Q: An arginine sits on a helix of the target, a LemA family protein, facing a pair of aspartates on an 84-residue minibinder.

The target is: MNRLLLVAAFFVLVAGCTSSRQTVSSERPRSYVETADWLTRDIGLVDKHLIGDQFNLAEQEAERLVGYANDLAKFDPLRTGEEANDYHEFLAQCEDLRRSSDRLLYLIQQRRRESAKDQLGVVAARYNRISRAFGPGNEVSLHERPAEKLRGLDTRKLELPGELIPSR

The starting binder is: SEEEKQADLLLEFLQENVAGNPEDVEEFMEVLKEIVEISKKVLDKYPDSKKAKKVLSEKYESLGDIALDNEDYEEAAEYYKKAI

Co-folded model of the target and the binder:
Amino acid sequence: MNRLLLVAAFFVLVAGCTSSRQTVSSERPRSYVETADWLTRDIGLVDKHLIGDQFNLAEQEAERLVGYANDLAKFDPLRTGEEANDYHEFLAQCEDLRRSSDRLLYLIQQRRRESAKDQLGVVAARYNRISRAFGPGNEVSLHERPAEKLRGLDTRKLELPGELIPSR
Amino acid sequence: SEEEKQADLLLEFLQENVAGNPEDVEEFMEVLKEIVEISKKVLDKYPDSKKAKKVLSEKYESLGDIALDNEDYEEAAEYYKKAI
């Protein structure tokens, strides 16, 4: 039973990822740095519009994001003269980013808000890794969260500490 | 019960689970896994909690999606199975 459900879900996801690559923007980035800049812009816009339940806007931005993620590998990264292993790693990370971006678009098209928010975290993390390793170092920050409050949370009581309750 | 309402508030807080500056996918996955473990604890204490069941299912599905993106197909299958 569970294997049939997993196969069906896998088949649908694969088909969606392979068939949606017609979303290339009429505006084309002209350099690695410009592509990276436009990626950070659209990641931020998807984040904003997912929070605001604006799925039509988020979809348009994710479509552009997929296009720019695909374009990034077509440019030389900022580190010239890279060793073959370093370039292979760059291409591998770009492919990871592209796959994650395709899935993000799919989840947005399905109006799967919470799953899309989680997937955007993956997209941001993968972009940030590329930007840190290969340039230009313009990392993206998603919607502000009190991550440090989560780290200190004592879950034995299964309650939200009073200091974390808003305006209480 | 009042204690269950407090657990639901904890889960609602945890659903704002995206790190503000994700460093890498592995760190992000650990945040999702922490939310899963907390949701399981709520279900252990309150087996009829609809909030805990919903959060648990959604986070297992997200972990499955991430595993699928990593081409870890066996891991993805296990997460999706748990999401049901």

How do they meet?

A: That arginine is R103. The binder's third helix lies against it and target D118, the second covers target G121 and V122, and the first meets a leucine-rich stretch around target L158. All structures here are computed, and so is every verdict on whether a substitution strengthens, weakens or maintains binding; nothing is measured.

Q: The first mutant is L32A, I38V and L68F. Binder I38 rests on target T155, while L32 and L68 only graze D118 and R103. What happens?

A: It is predicted to destabilize the complex, so the start remains the running best. V38 keeps T155, but A32 and F68 have no steady partner. Trimming two helix 2 side chains may loosen the packing, though no single substitution can be blamed.

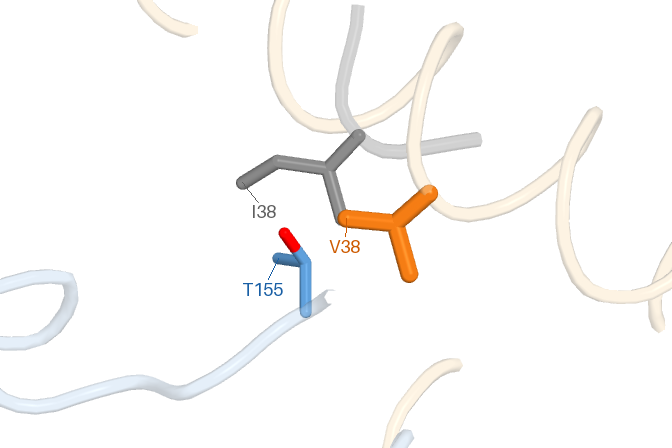
I38V beside target T155, with the old side chain gray, the new one orange and target residues blue. Dashes in these pictures mark polar contacts in a single prediction; some don't hold up in repeat predictions, and the text doesn't count them.

Q: What about E16K, N17T, E23D and F28D? Binder F28 covers target D118, G121 and V122, and E16's backbone hydrogen-bonds to R145. N17 brushes R145, and E23 brushes A125 and R132.

A: Severe destabilization is predicted, with no reliable binding arrangement. One plausible cause is F28D, which replaces a hydrophobic ring with a negative charge beside target D118.

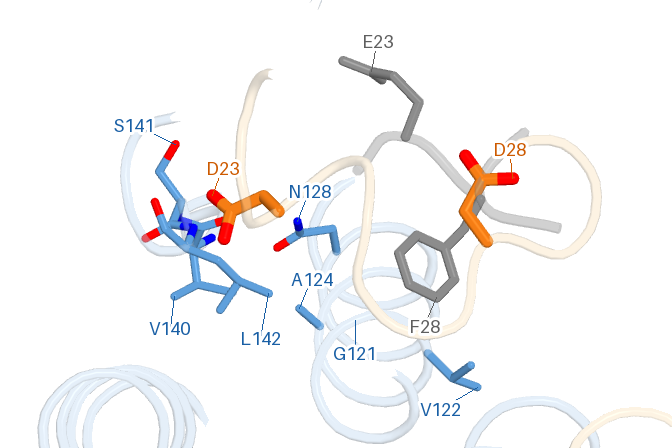
F28D and E23D laid onto the earlier pose, near target G121, V122 and N128.

Q: Binder K41 hydrogen-bonds to target T155 and leans on L158. What does K41V do?

A: Predicted stability is about unchanged. Valine makes no lasting target contact, suggesting that the lysine's interactions are dispensable.

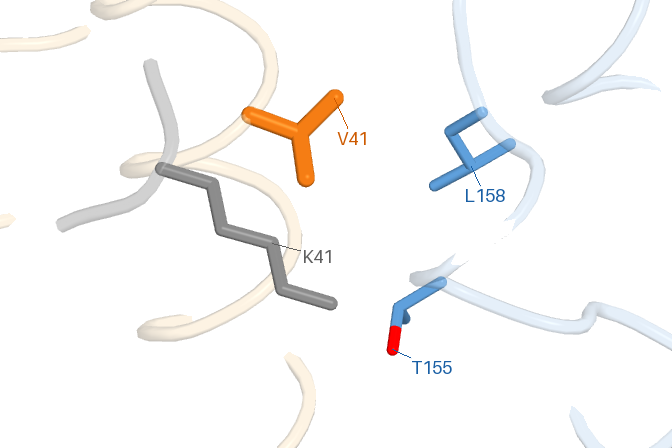
K41V with target T155 and L158.

Q: And F13V, where the binder's ring lies against target L160 and L164?

A: This too is predicted to be neutral. The binder shifts and V13 meets target A147 and L150, perhaps trading one hydrophobic patch for another.

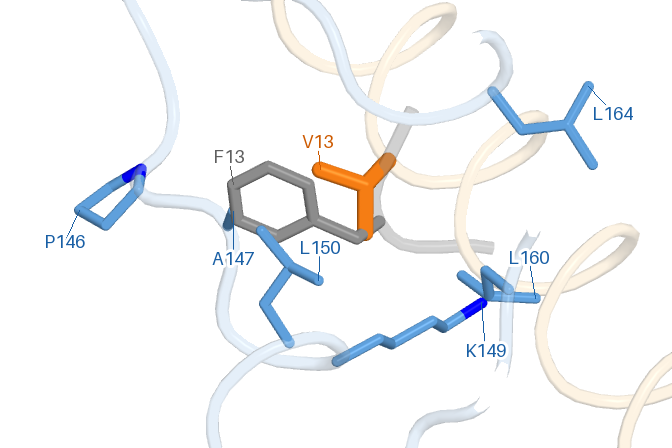
F13V among target A147, L150, L160 and L164.

Q: Suppose F13V comes with N21I and A77F. Binder N21 skims target N128 and E139 through S141, and A77 has no regular partner.

A: The complex is expected to be about as stable as before. In a shifted pose, V13 touches target L150, I21 meets A124, A125, S141 and L142, and F77 reaches L6. Binder G20 loses its backbone hydrogen bond to L142, which may offset the added packing.

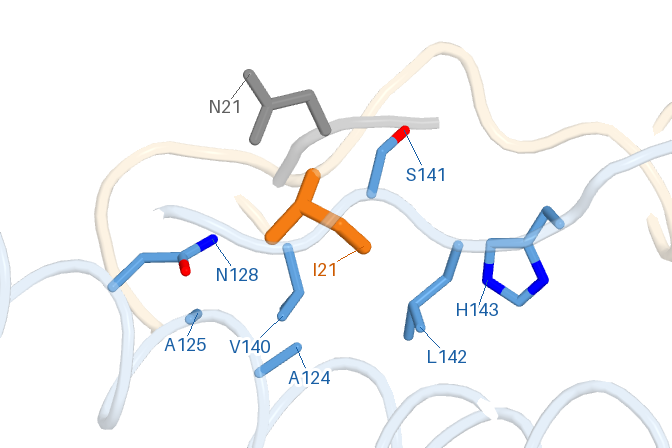
N21I with target A124, A125, S141 and L142.

Q: How about V18Y, K41Q, D65L and K81F? Binder V18 grazes target D118, K41 holds T155 and L158, D65 lies against R103, and K81 has no steady contact.

A: Predicted stability hardly moves. The binder repositions, with L65 on target R103 and L107, Q41 on P161, Y18 just reaching H143, and F81 still free. Position 65 apparently can do without a charge, at least in this company.

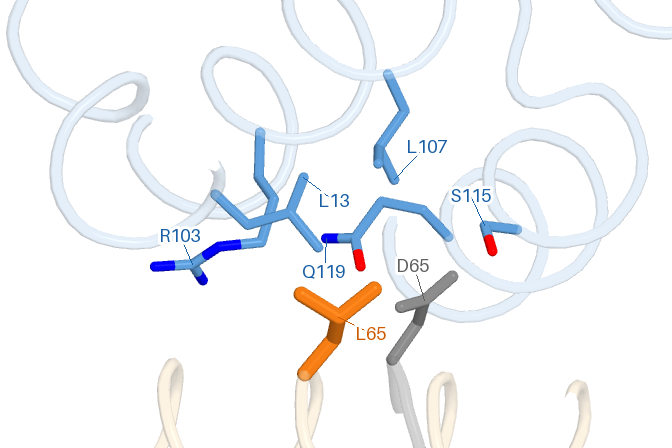
D65L near target R103 and L107.

Q: Next come N17Q, V18Q, V31I and L68M. Binder N17, V18 and L68 lightly touch target R145, D118 and R103, respectively, while V31 lacks a partner.

A: The prediction is again level, and the start is still the running best. Although the pose moves, Q17 only brushes target R145 and P166, M68 brushes R103, and Q18 and I31 hold nothing. Such marginal contacts probably leave little to gain or lose.

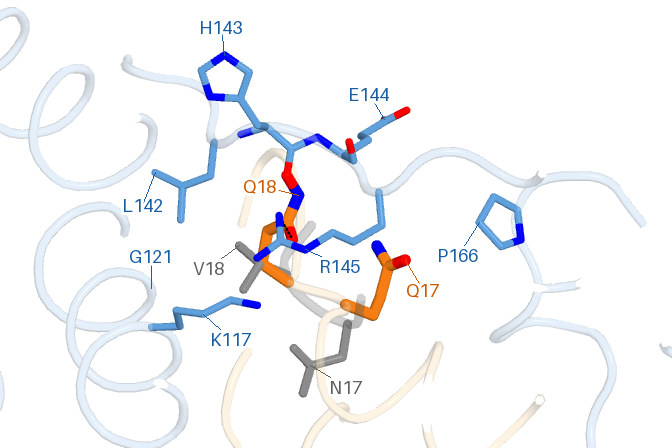
N17Q and V18Q near target K117, R145 and P166.

Q: Binder D69 forms a salt bridge with target R103 and hydrogen-bonds to S100, Q119 and, through its backbone, R99. What follows from D69W?

A: It is predicted to destabilize the complex greatly. Tryptophan gives up that whole network and lies against target R126 instead. The likely explanation is that this polar, positively charged site suits a small carboxylate far better than a bulky ring.

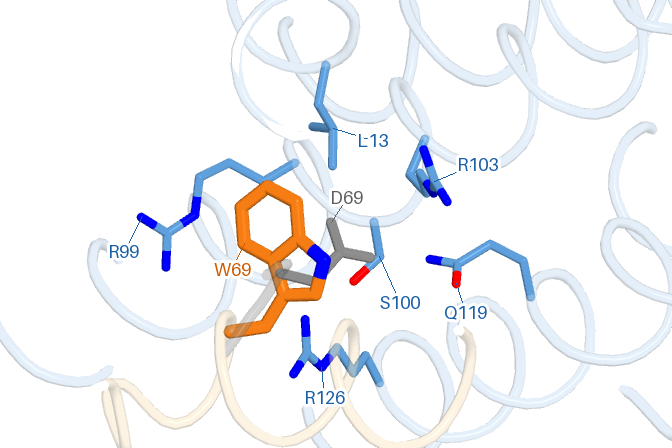
D69W with target R99, S100, R103, Q119 and R126.

Q: Binder E61 has a salt bridge too, with target R112. What about E61L?

A: This substitution is predicted to stabilize the complex, and the mutant becomes the running best. L61 scarcely reaches R112, but salt bridges appear from binder E16 to target R113 and from binder E27 to target R151. Local contacts do not explain the gain; leucine's strong helix preference might contribute.

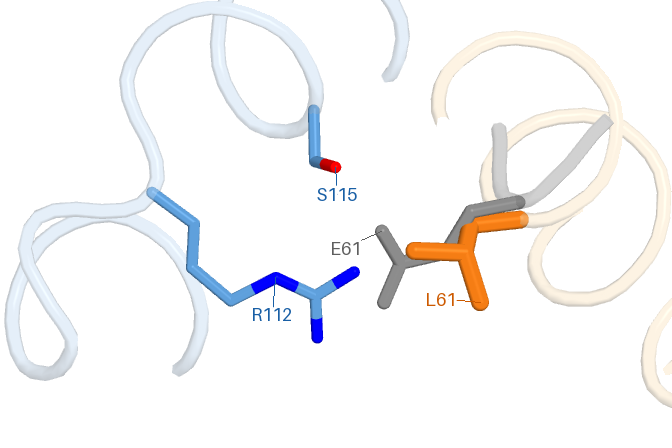
E61L beside target R112 and S115.

Q: With L61 in place, binder Q15 rests on target E114, and its backbone hydrogen-bonds to K117. How does Q15S fare?

A: It leaves predicted stability much the same and is not kept. Serine only grazes E114, so the longer side chain seems to add little.

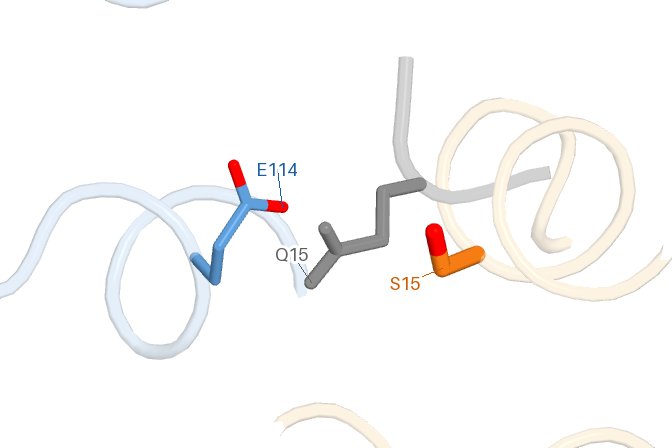
Q15S beside target E114.

Q: Take A7M, L10Y, F28E and L61I. Binder A7 shares a backbone hydrogen bond with target L158, L10 lies along L158 to L160, F28 covers D118, G121 and V122, and L61 skims R112.

A: A large destabilization is predicted, and the binder cannot be placed with confidence. As with F28D, an acid near target D118 is a suspect, but the bulkier residues at 7 and 10 could also crowd the interface.

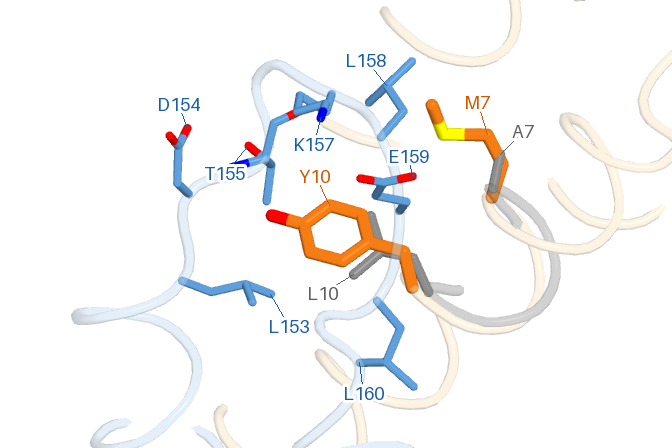
L10Y and A7M laid onto the earlier pose, near target L153, L158 and L160.

Q: What of F13Y, V18A, F28L and E34D? Binder F13 now contacts target K149, L160 and L164, and F28 sits as before. V18 brushes D118 and P146, and E34 brushes L150.

A: Together they are predicted to stabilize the complex, and all four join the running best. L28 keeps target G121 and V122 but leaves D118, which A18 still grazes; Y13 and D34 have no steady partners. Leucine may fit this small hydrophobic patch more neatly, though its effect is not isolated.

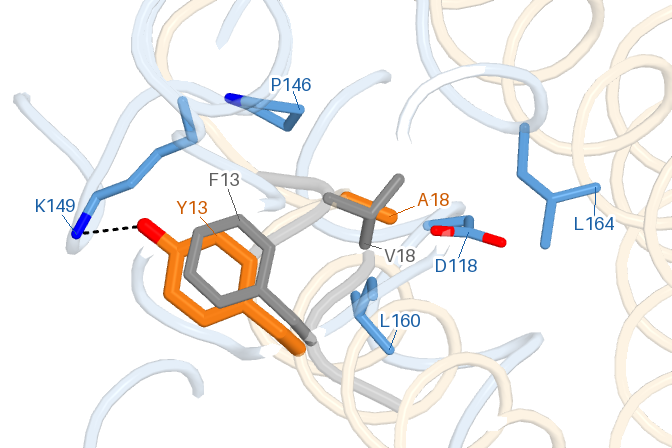
F13Y and V18A with target D118, P146, K149, L160 and L164.

Q: Then Q6Y, N21I and E71G? Binder Q6 touches target L158, and E71 touches R99. N21 sits against S141 and L142, hydrogen-bonding to the latter's backbone.

A: The predicted effect is destabilizing, so the mutant is dropped. Y6 moves to target I165, I21 retains only S141, and G71 loses R99. The missing hydrogen bond or a floppier loop at the glycine could be responsible.

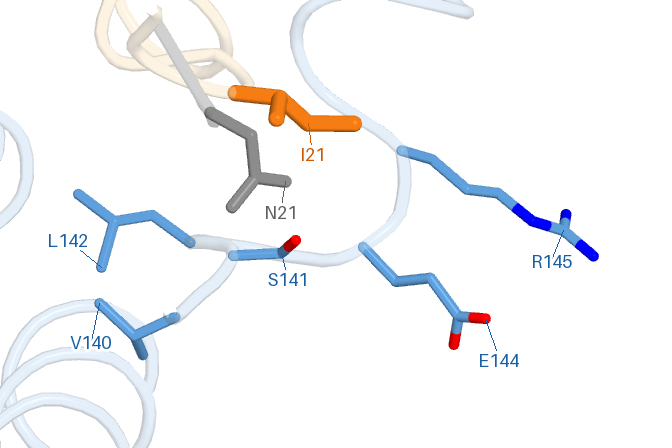
N21I near target S141 and L142.

Q: And E2K, K45R and E71R? Binder E2 has no lasting contact, K45 just reaches target P161, and E71 leans on R99.

A: No appreciable change in stability is predicted, and the running best stands. K2 stays free, R45 grazes target P161 and E163, and R71 still lies against R99 despite their like charges. That contact may depend more on side-chain length than on charge.

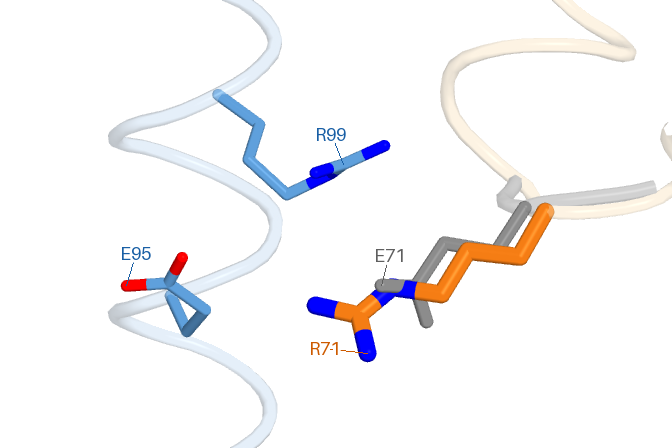
E71R near target E95 and R99, with the old binder laid onto the new pose.

Q: Consider L9E, P22A and D44E. Binder P22 lightly touches target G121 and A125, while neither L9 nor D44 steadily engages the target.

A: This mutant is predicted to stabilize the complex and becomes the running best. E9 brushes target K149 and L150, while A22 and E44 lack partners. Elsewhere, binder E3 gains target K157, A7 gains L158, and Q6 hydrogen-bonds to the backbone of G152. The benefit may be indirect, through better seating of helix 1.

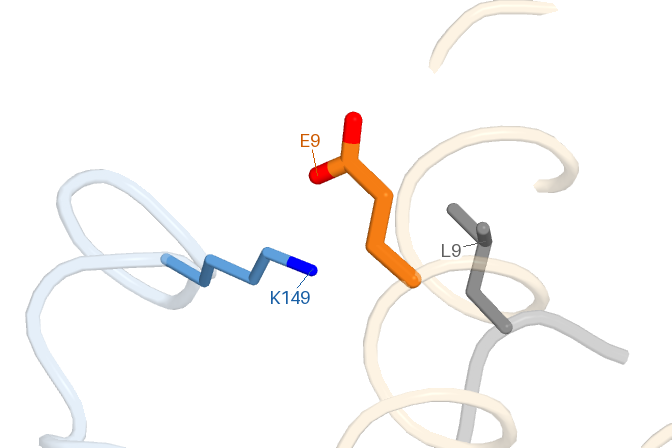
L9E beside target K149.

Q: What about L14R, G20Q, D65N and D69S? Binder L14 rests on target P166, and G20 skims L142 to E144. D65 touches R103 and pairs with R112, while D69 pairs with R103 and makes a backbone hydrogen bond to R99.

A: The complex is predicted to be strongly destabilized, so none is kept. The pose shifts: R14 retains target P166, Q20 hydrogen-bonds to R145, N65 to D118, and S69 to Q119 while touching V122. Losing both salt bridges probably outweighs these bonds, in line with D69W.

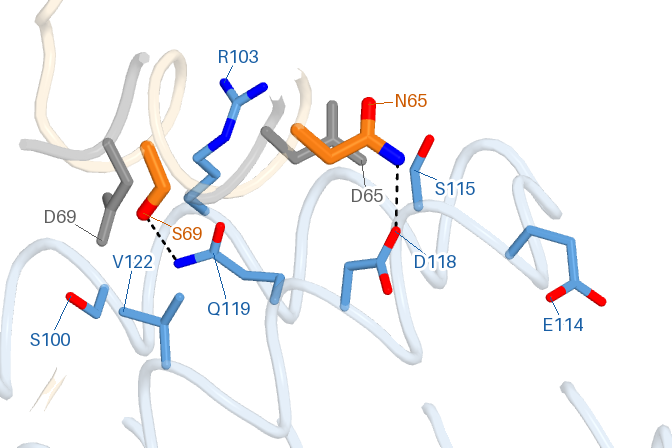
D69S and D65N with target R103, D118, Q119 and V122.

Q: Which design is best overall?

A: The one carrying L9E, F13Y, V18A, P22A, F28L, E34D, D44E and E61L. Its interface is confidently modelled, and its complex is predicted to be far more stable than the starting one.

Its sequence is: SEEEKQADELLEYLQENAAGNAEDVEELMEVLKDIVEISKKVLEKYPDSKKAKKVLSEKYLSLGDIALDNEDYEEAAEYYKKAI

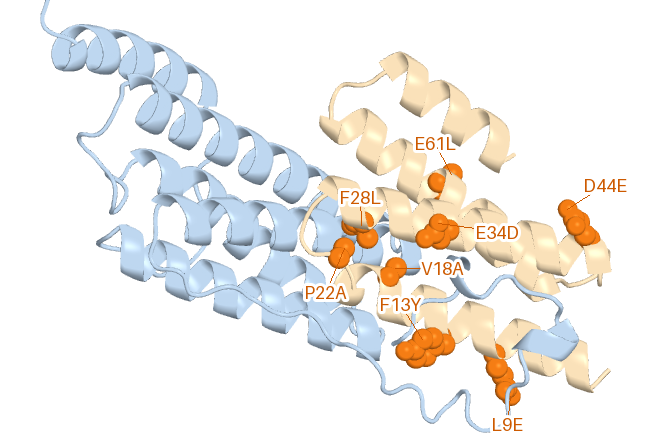
The final complex, with the target pale blue, the binder pale orange and side chains that differ from the start as orange spheres.

Q: So what does this target want from a binder?

A: Most clearly, the predictions favor aspartate at binder position 69, facing target R103. Nearby in the final model, binder K59 and S62 engage D118, D65 pairs with R112, and N70 hydrogen-bonds to R126. Not every salt bridge is needed: leucine is favored over glutamate at 61 and tolerated in one combination at 65.

Position 28 appears to need a hydrophobic side chain, such as leucine, joining binder V25 and I66 around target V122. On helix 1, binder A7, L10 and Y13 cover target L158, L153 and L150, while E16 pairs with R145 and K149. Positions 13, 15 and 41 tolerate smaller residues. The predictions argue against replacing D69 and, less certainly because other substitutions came along, against an acid at 28.